Mutating a nanobody against an EF-Tu-like domain

The target, a translation elongation factor EF-Tu-like domain-containing protein from Virgisporangium: MRGDHAAIVVGVGLFKRRSQELFSIPEPAAPQSAGFRLVVSDVFVIAQRGTVVTGTVEAGVLAMGARVTIERAGRPPLTAEVAAIEMVRRTVRSAAAGDSIGLLFKGLARGEVTAGDVVRT

The starting nanobody: QVQLVESGGGLVQAGDSLRLACAASGITSSIIATGWFRQAPGKEREYIARIDTADGYTYYADSVKGRYTISRDNAKNTAYLQMNSLKPEDTANYYCAAPLYLGSGPSAFLERYWGQGTQVTVSS

Co-folded model of the target and the binder:
């Protein structure tokens, strides 16, 4: 039986998008030195858990428990701690460029983040 | 396992209204939102509306804002899309989708289910 992993596609339609054409996969130096970047596709509140922010990782590596900066158009950036990283059909301890993920934040209210905001380190 | 079944599509005239339904069955307690997408022939699928389970948050695309209203009947596990002032450009196959947050604790994960679609055709 073929593995039937539904890709998590929320927000903005069909999404095999390259953020940049790679002639070969660049070897990032240390993951921390490359910096993490994800543009928010969607935001969900999960009862009793917190807020999940979804998107595809554009650059860098993020580990569970990391503190991130959320850049918001027209509003001051804010800092939040990543409580979990969710992928289709599994939770992971880290995420890297190309991954489509959800980031769980326990202390983030829905109104504090919107699609198009940037999660980075 | 969740199944989503859309209904309520049909042929109508410009200016008419329709109400679509997205009925969920199976293990529905993990559904975190129900959304509507549409796809016209030869076009990309468009995300048009959603309603979230936990707090009732709603989203509407600009193309339908003010004309469409999404709602949910929790007892029936059904989301509704009321479509008013329909235009020929609203002609499309309409799909519902539901992201689920499955599992608990450190094993929780996301998954998304799609319905089969219901056709809406708006004649001039």
């Amino acid at each position: 039986m073929r593995g039937d992993h539904a890709a998590i596609v929320v927000g903005v339609g069909l999404f095999k998008r390259r953020s940049q054409e790679l002639f070969s996969i660049p070897e990032p130096a240390a993951p921390q030195s490359a910096g993490f970047r994800l543009v928010v596709s969607d935001v969900f509140v999960i009862a009793q858990r917190g807020t999940v922010v979804t998107g595809t990782v554009e650059a860098g590596v993020l580990a569970m428990g990391a503190r991130v900066t959320i850049e918001r158009a027209g509003r001051p950036p804010l800092t939040a701690e990543v409580a979990a990283i969710e992928m289709v059909r599994r939770t992971v301890r880290s995420a890297a460029a190309g991954d489509s993920i959800g980031l769980l934040f326990k202390g983030l209210a829905r109104g504090e983040v919107t699609a198009g905001d940037v999660v980075r380190t | 396992q969740v199944q989503l079944v859309e209904s309520g599509g049909g042929l109508v005239q410009a200016g008419d209204s329709l109400r679509l339904a997205c009925a969920a069955s199976g293990i529905t307690s993990s559904i975190i939102a129900t959304g509507w997408f549409r796809q016209a022939p030869g076009k990309e699928r468009e995300y048009i509306a959603r309603i979230d389970t936990a707090d009732g948050y709603t989203y509407y695309a600009d193309s339908v804002k003010g004309r469409y209203t999404i709602s949910r009947d929790n007892a029936k596990n059904t989301a509704y899309l009321q479509m008013n002032s329909l235009k020929p450009e609203d002609t499309a196959n309409y799909y519902c989708a539901a992201p689920l947050y499955l599992g608990s604790g450190p094993s929780a994960f996301l998954e998304r289910y799609w319905g089969q679609g219901t056709q809406v055709t708006v004649s001039s």

The site combines a hydrophobic strand (target F44, V45, I46) with charged residues, including target D42, R49, E86, R89 and R110. The nanobody's CDR1 and CDR2 meet the strand, while CDR3 reaches across to target E86 through T91. Numbering is sequential along each chain, not by an antibody scheme. All structures and outcomes here are computed, and none comes from an assay.

1. Problem: Does D55→S/F109→I damage binding? Solution: It does; predicted binding suffers badly, and no reliable pose emerges. In the starting design, CDR2's D55 touches target V45 and forms a salt bridge with target R110, while CDR3's F109 lies against target R89 and R90. Serine lacks the charge and isoleucine the flat ring, so either could be responsible.

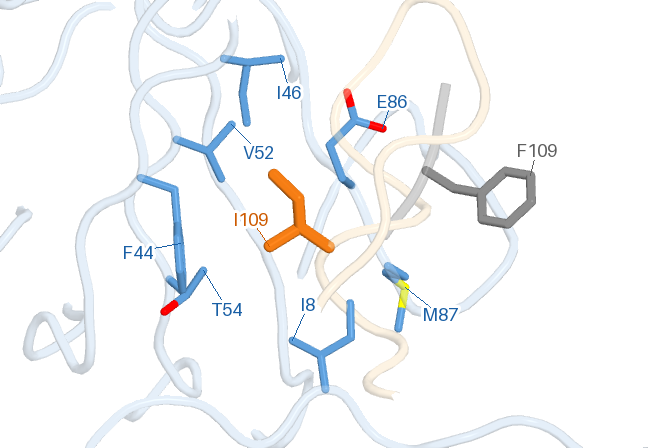
F109→I on the earlier pose near target F44, I46 and E86, with the old side chain gray, the new one orange and target residues blue. In every panel, a dashed line is a polar contact in that particular model; the description keeps to bonds found in a majority of the models.

2. Problem: Does D52→V/A54→N/E111→W reduce affinity? Solution: Yes, predicted affinity falls sharply, with no dependable pose. Binder D52 and E111 pair with target R110 and R89 respectively, and binder A54 rests on target V45. Losing both acids plausibly matters on this arginine-rich surface, as might crowding from asparagine.

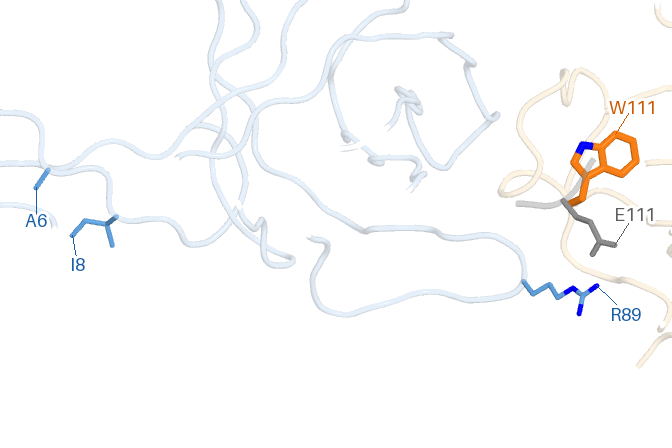
E111→W near target A6, I8 and R89.

3. Problem: Would I regret ordering Y57→H/R112→D? Solution: Probably; modelled binding gets much worse and the placement is uncertain. CDR2's Y57 lies against target R110, whereas CDR3's R112 only grazes target V10. Histidine may cover the arginine less well, though the charge reversal could also contribute.

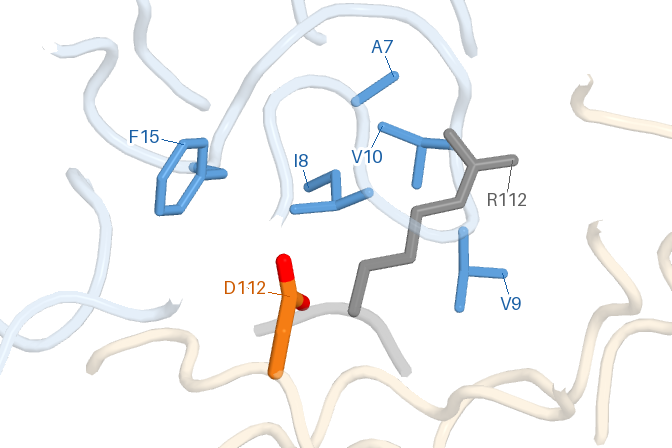
R112→D near target I8, V10 and F15.

4. Problem: Does S107→G/L110→F/R112→I harm binding? Solution: It doesn't; predicted binding improves, making this the best design so far. Binder L110 contacts target I8 and E86. In a shifted pose, F110 instead meets target L14, V52, E86 and V88, keeping the backbone hydrogen bond to target R89 and adding one to M87. Binder I112 reaches target L14 and V88, while G107, like the serine, only brushes target T91. Binder F37 and Y47 gain contact with target F15, P99 moves from target F44 to L14, and Y101 and G105 lose hydrogen bonds to target R49. Better hydrophobic burial probably outweighs those losses, but no mutation is tested alone.

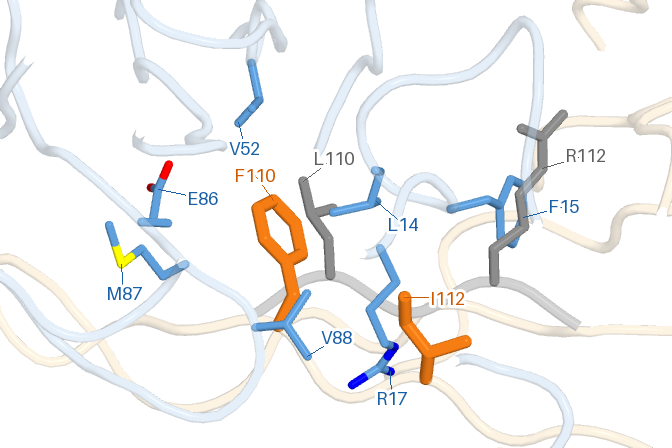
L110→F/R112→I among target L14, F15, V52, M87 and V88.

5. Problem: Building on variant 4, does G105→L/G107→D lower affinity? Solution: No, computed affinity rises, and this becomes the best design so far. Both CDR3 glycines make only glancing contact. Now L105 rests against target R49 and L104, and D107 sits on target T91 and forms a salt bridge with R93. Added nonpolar contact and charge pairing could both help.

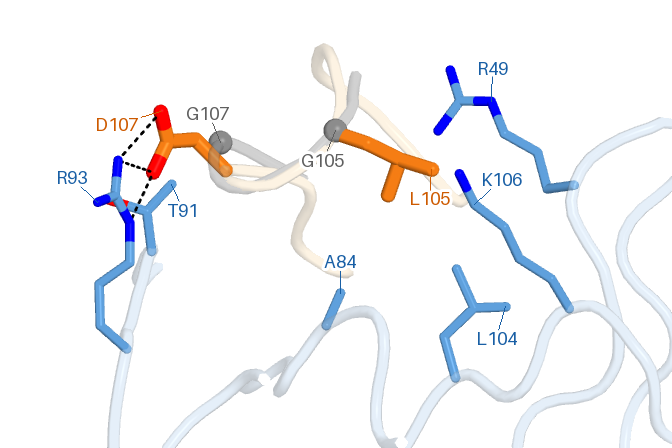
G105→L/G107→D near target R49, T91, R93 and L104.

6. Problem: Is Y57→D/G103→Y an order I'd regret? Solution: Probably; predicted binding is far worse than for variant 5, with no trustworthy pose. Aspartate could complement target R110 but removes the ring covering it. Binder G103 hydrogen-bonds to target R49 through its backbone, an arrangement that a bulky tyrosine may strain.

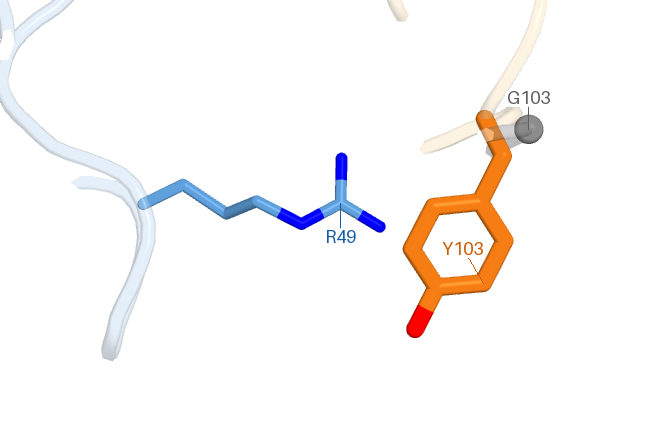
G103→Y on the earlier pose beside target R49.

7. Problem: Does Y101→K/D107→Y/F110→M damage binding? Solution: It does; modelled binding suffers heavily, and no pose is convincing. CDR3's Y101 fits against target I46, R49 and E86 and hydrogen-bonds to E86, so lysine would bring positive charge close to that arginine. The variant also gives up the acid facing target R93 and the ring beside target V88, leaving several possible causes.

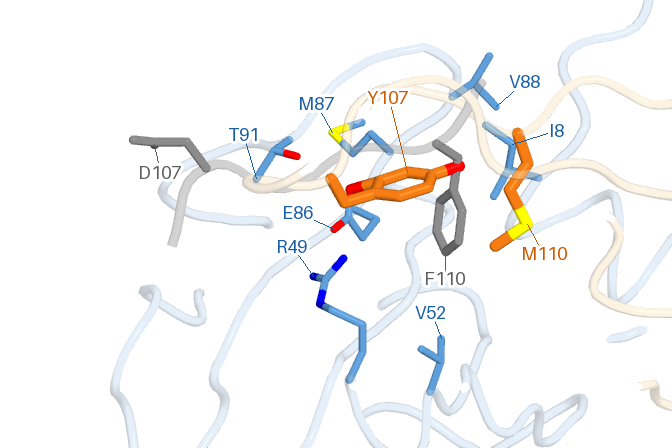
F110→M/D107→Y near target V52, M87, V88 and T91.

8. Problem: Does I32→T/F110→I weaken affinity? Solution: Yes, expected affinity drops steeply, without a reliable pose. CDR1's I32 covers target F44 and I46, which should suit the smaller, polar threonine less. At binder position 110, branched isoleucine may fill the hydrophobic patch less well than phenylalanine.

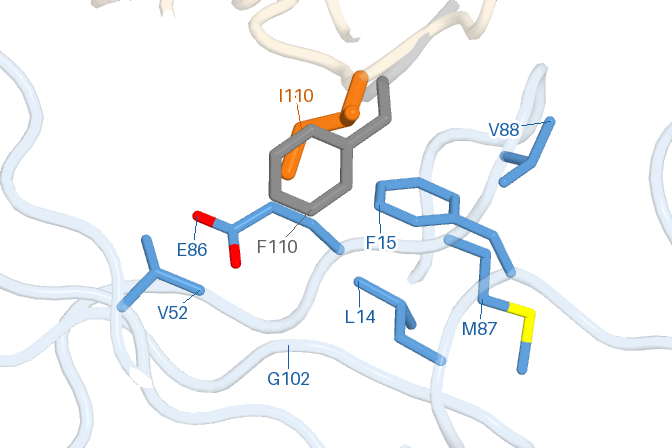
F110→I on the earlier pose near target L14, V52, M87 and V88.

9. Problem: Would I regret ordering A97→V/G103→L? Solution: Probably; predicted binding gets worse. Binder position 97 makes no consistent target contact either way. Binder L103 leans on target R49 but loses glycine's backbone hydrogen bond to it. Binder Y101 and A108 regain hydrogen bonds to target R49 and T91 respectively, yet L105 leaves target R49 and L104, and P106 leaves target M64. The loop seems to rearrange at a net cost.

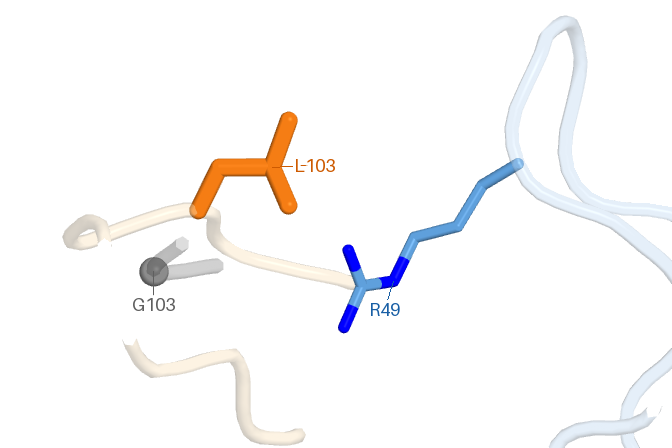
G103→L beside target R49.

10. Problem: Does Y101→F/D107→S hurt binding? Solution: It does; computed binding suffers greatly. Binder F101 keeps the contacts with target I46, R49 and E86 but has no hydroxyl to bond with E86. Binder S107 only skims target T91 and cannot form the salt bridge with R93. Binder L105 also loses target R49, and F110 loses its contact and backbone bond with target M87. These small polar groups may help hold the whole loop in place.

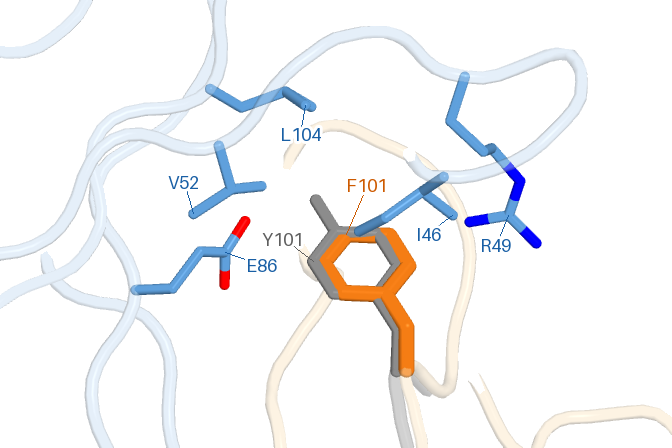
Y101→F near target I46, R49 and E86.

11. Problem: Does L105→Q/D107→W/E111→W reduce affinity? Solution: Yes, predicted affinity decreases greatly, and the nanobody docks differently. Binder Q105 makes no lasting contact, W107 merely grazes target E86 and M87, and W111 lands on target F44. The added rings apparently cannot make up for the leucine contacts and the salt bridges to target R93 and R89.

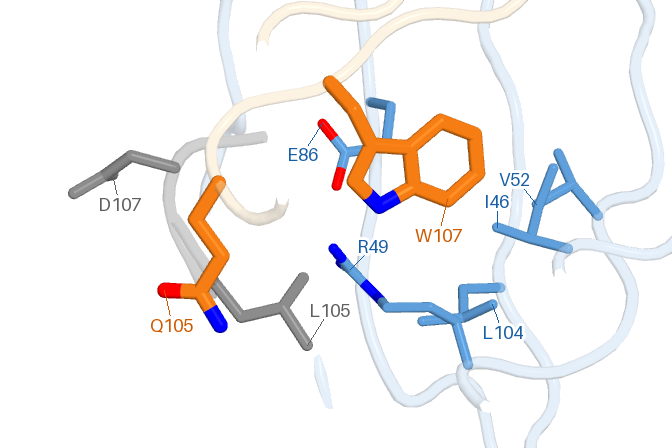
D107→W/L105→Q near target I46, R49, E86 and L104, with the old binder laid onto the new pose.

12. Problem: Is F110→I/I112→S something I'd regret ordering? Solution: Probably; modelled binding gets far worse, in a different pose. In variant 5, binder F110 sits among target L14, V52, M87 and V88, and I112 touches target F15. Neither replacement keeps a stable contact, suggesting that this end of CDR3 needs hydrophobic bulk.

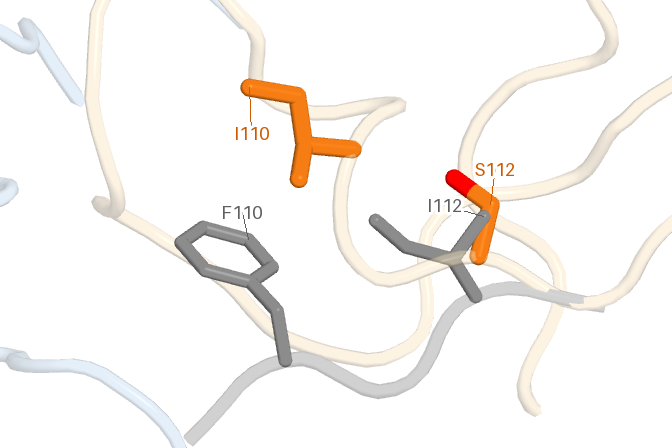
F110→I/I112→S with the old binder laid onto the new pose and no target residue near enough to draw.

13. Problem: Does D52→W/L105→E impair binding? Solution: It does; predicted binding suffers severely, with no credible pose. Tryptophan replaces an acid paired with target R110 by a large neutral ring. Glutamate might attract target R49, but it is a poor chemical match for target L104.

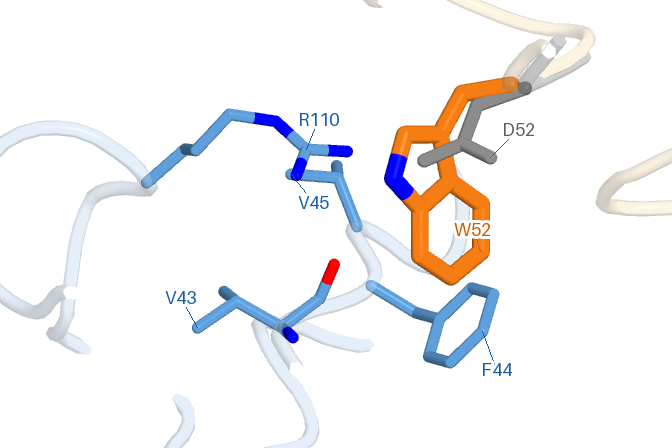
D52→W on the earlier pose near target F44, V45 and R110.

14. Problem: Does D52→I/D55→N/Y101→V lower affinity? Solution: Yes, computed affinity falls a long way and the pose is unresolved. Both CDR2 acids facing target R110 become neutral, and valine has neither tyrosine's reach across target I46 and R49 nor its hydroxyl for E86. Any of these losses could contribute.

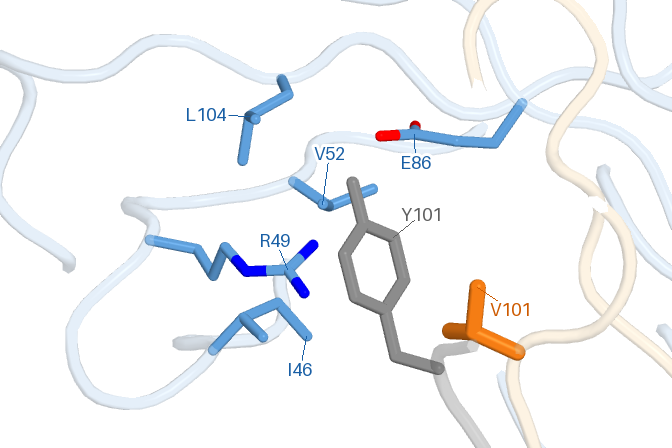
Y101→V on the earlier pose near target I46, R49 and E86.

15. Problem: Would I regret ordering D55→Q/L105→D/A108→H? Solution: Probably; expected binding is much worse, with no reliable placement. Glutamine gives up a salt bridge to target R110, and aspartate puts charge where leucine meets target L104. Binder A108 lightly touches target R49, I85, E86, R90 and T91, so histidine may lack room.

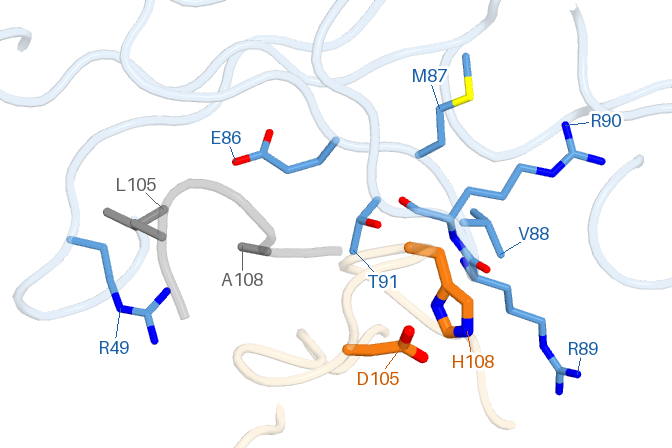
A108→H/L105→D on the earlier pose near target R49, E86, R90 and T91.

16. Problem: Does R50→F/P106→W damage binding? Solution: It does; predicted binding suffers badly, and no pose stands out. CDR2's R50 forms a salt bridge with target D42, hydrogen-bonds to the backbone of V43 and lies on F44. Phenylalanine would ease possible repulsion from target R110 but cannot make those polar bonds. Replacing binder P106, which touches target M64, may also reshape CDR3.

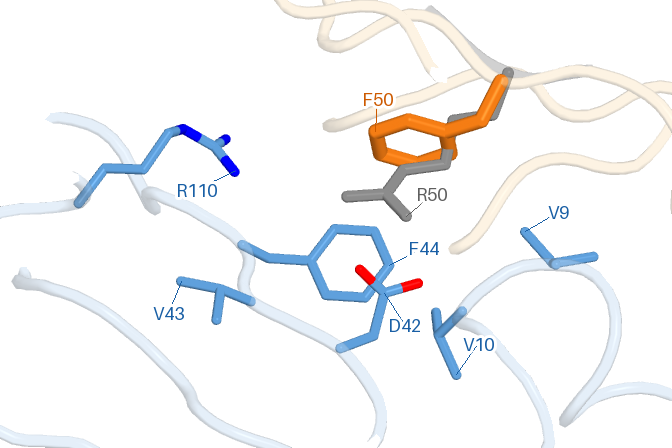
R50→F on the earlier pose near target D42, V43, F44 and R110.

The best design overall is variant 5, which carries G105→L/S107→D/L110→F/R112→I relative to the start. It is predicted to bind far better than the starting nanobody, with a confidently modelled interface.

Its sequence: QVQLVESGGGLVQAGDSLRLACAASGITSSIIATGWFRQAPGKEREYIARIDTADGYTYYADSVKGRYTISRDNAKNTAYLQMNSLKPEDTANYYCAAPLYLGSLPDAFFEIYWGQGTQVTVSS

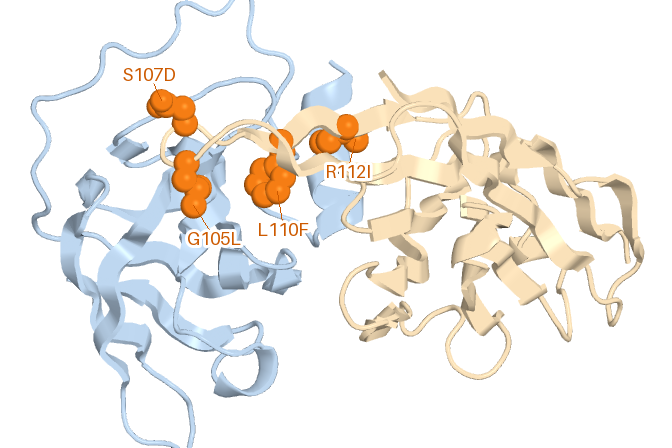
The final complex, with the target pale blue, the binder pale orange and side chains that differ from the start as orange spheres.

The predictions favor a binder that covers the target's hydrophobic patches and pairs with the charges around them, although every variant combines mutations, so each position's role is inferred. For covering, they favor I32 against target F44 and I46, leucine at 105 against target R49 and L104, phenylalanine at 110 beside target L14, V52 and V88, and isoleucine at 112 near target F15. For pairing, they favor acids at binder positions 52 and 55 for target R110, 107 for target R93 and 111 for target R89, plus R50 for target D42. Binder Y57 and F109 lay rings against target arginines, Y101 offers both a ring and a hydroxyl to target E86, and positions 103 and 108 seem best kept small. The changes to avoid are neutralizing those acids, trading away the rings, and putting polar side chains at binder positions 32, 105 or 112.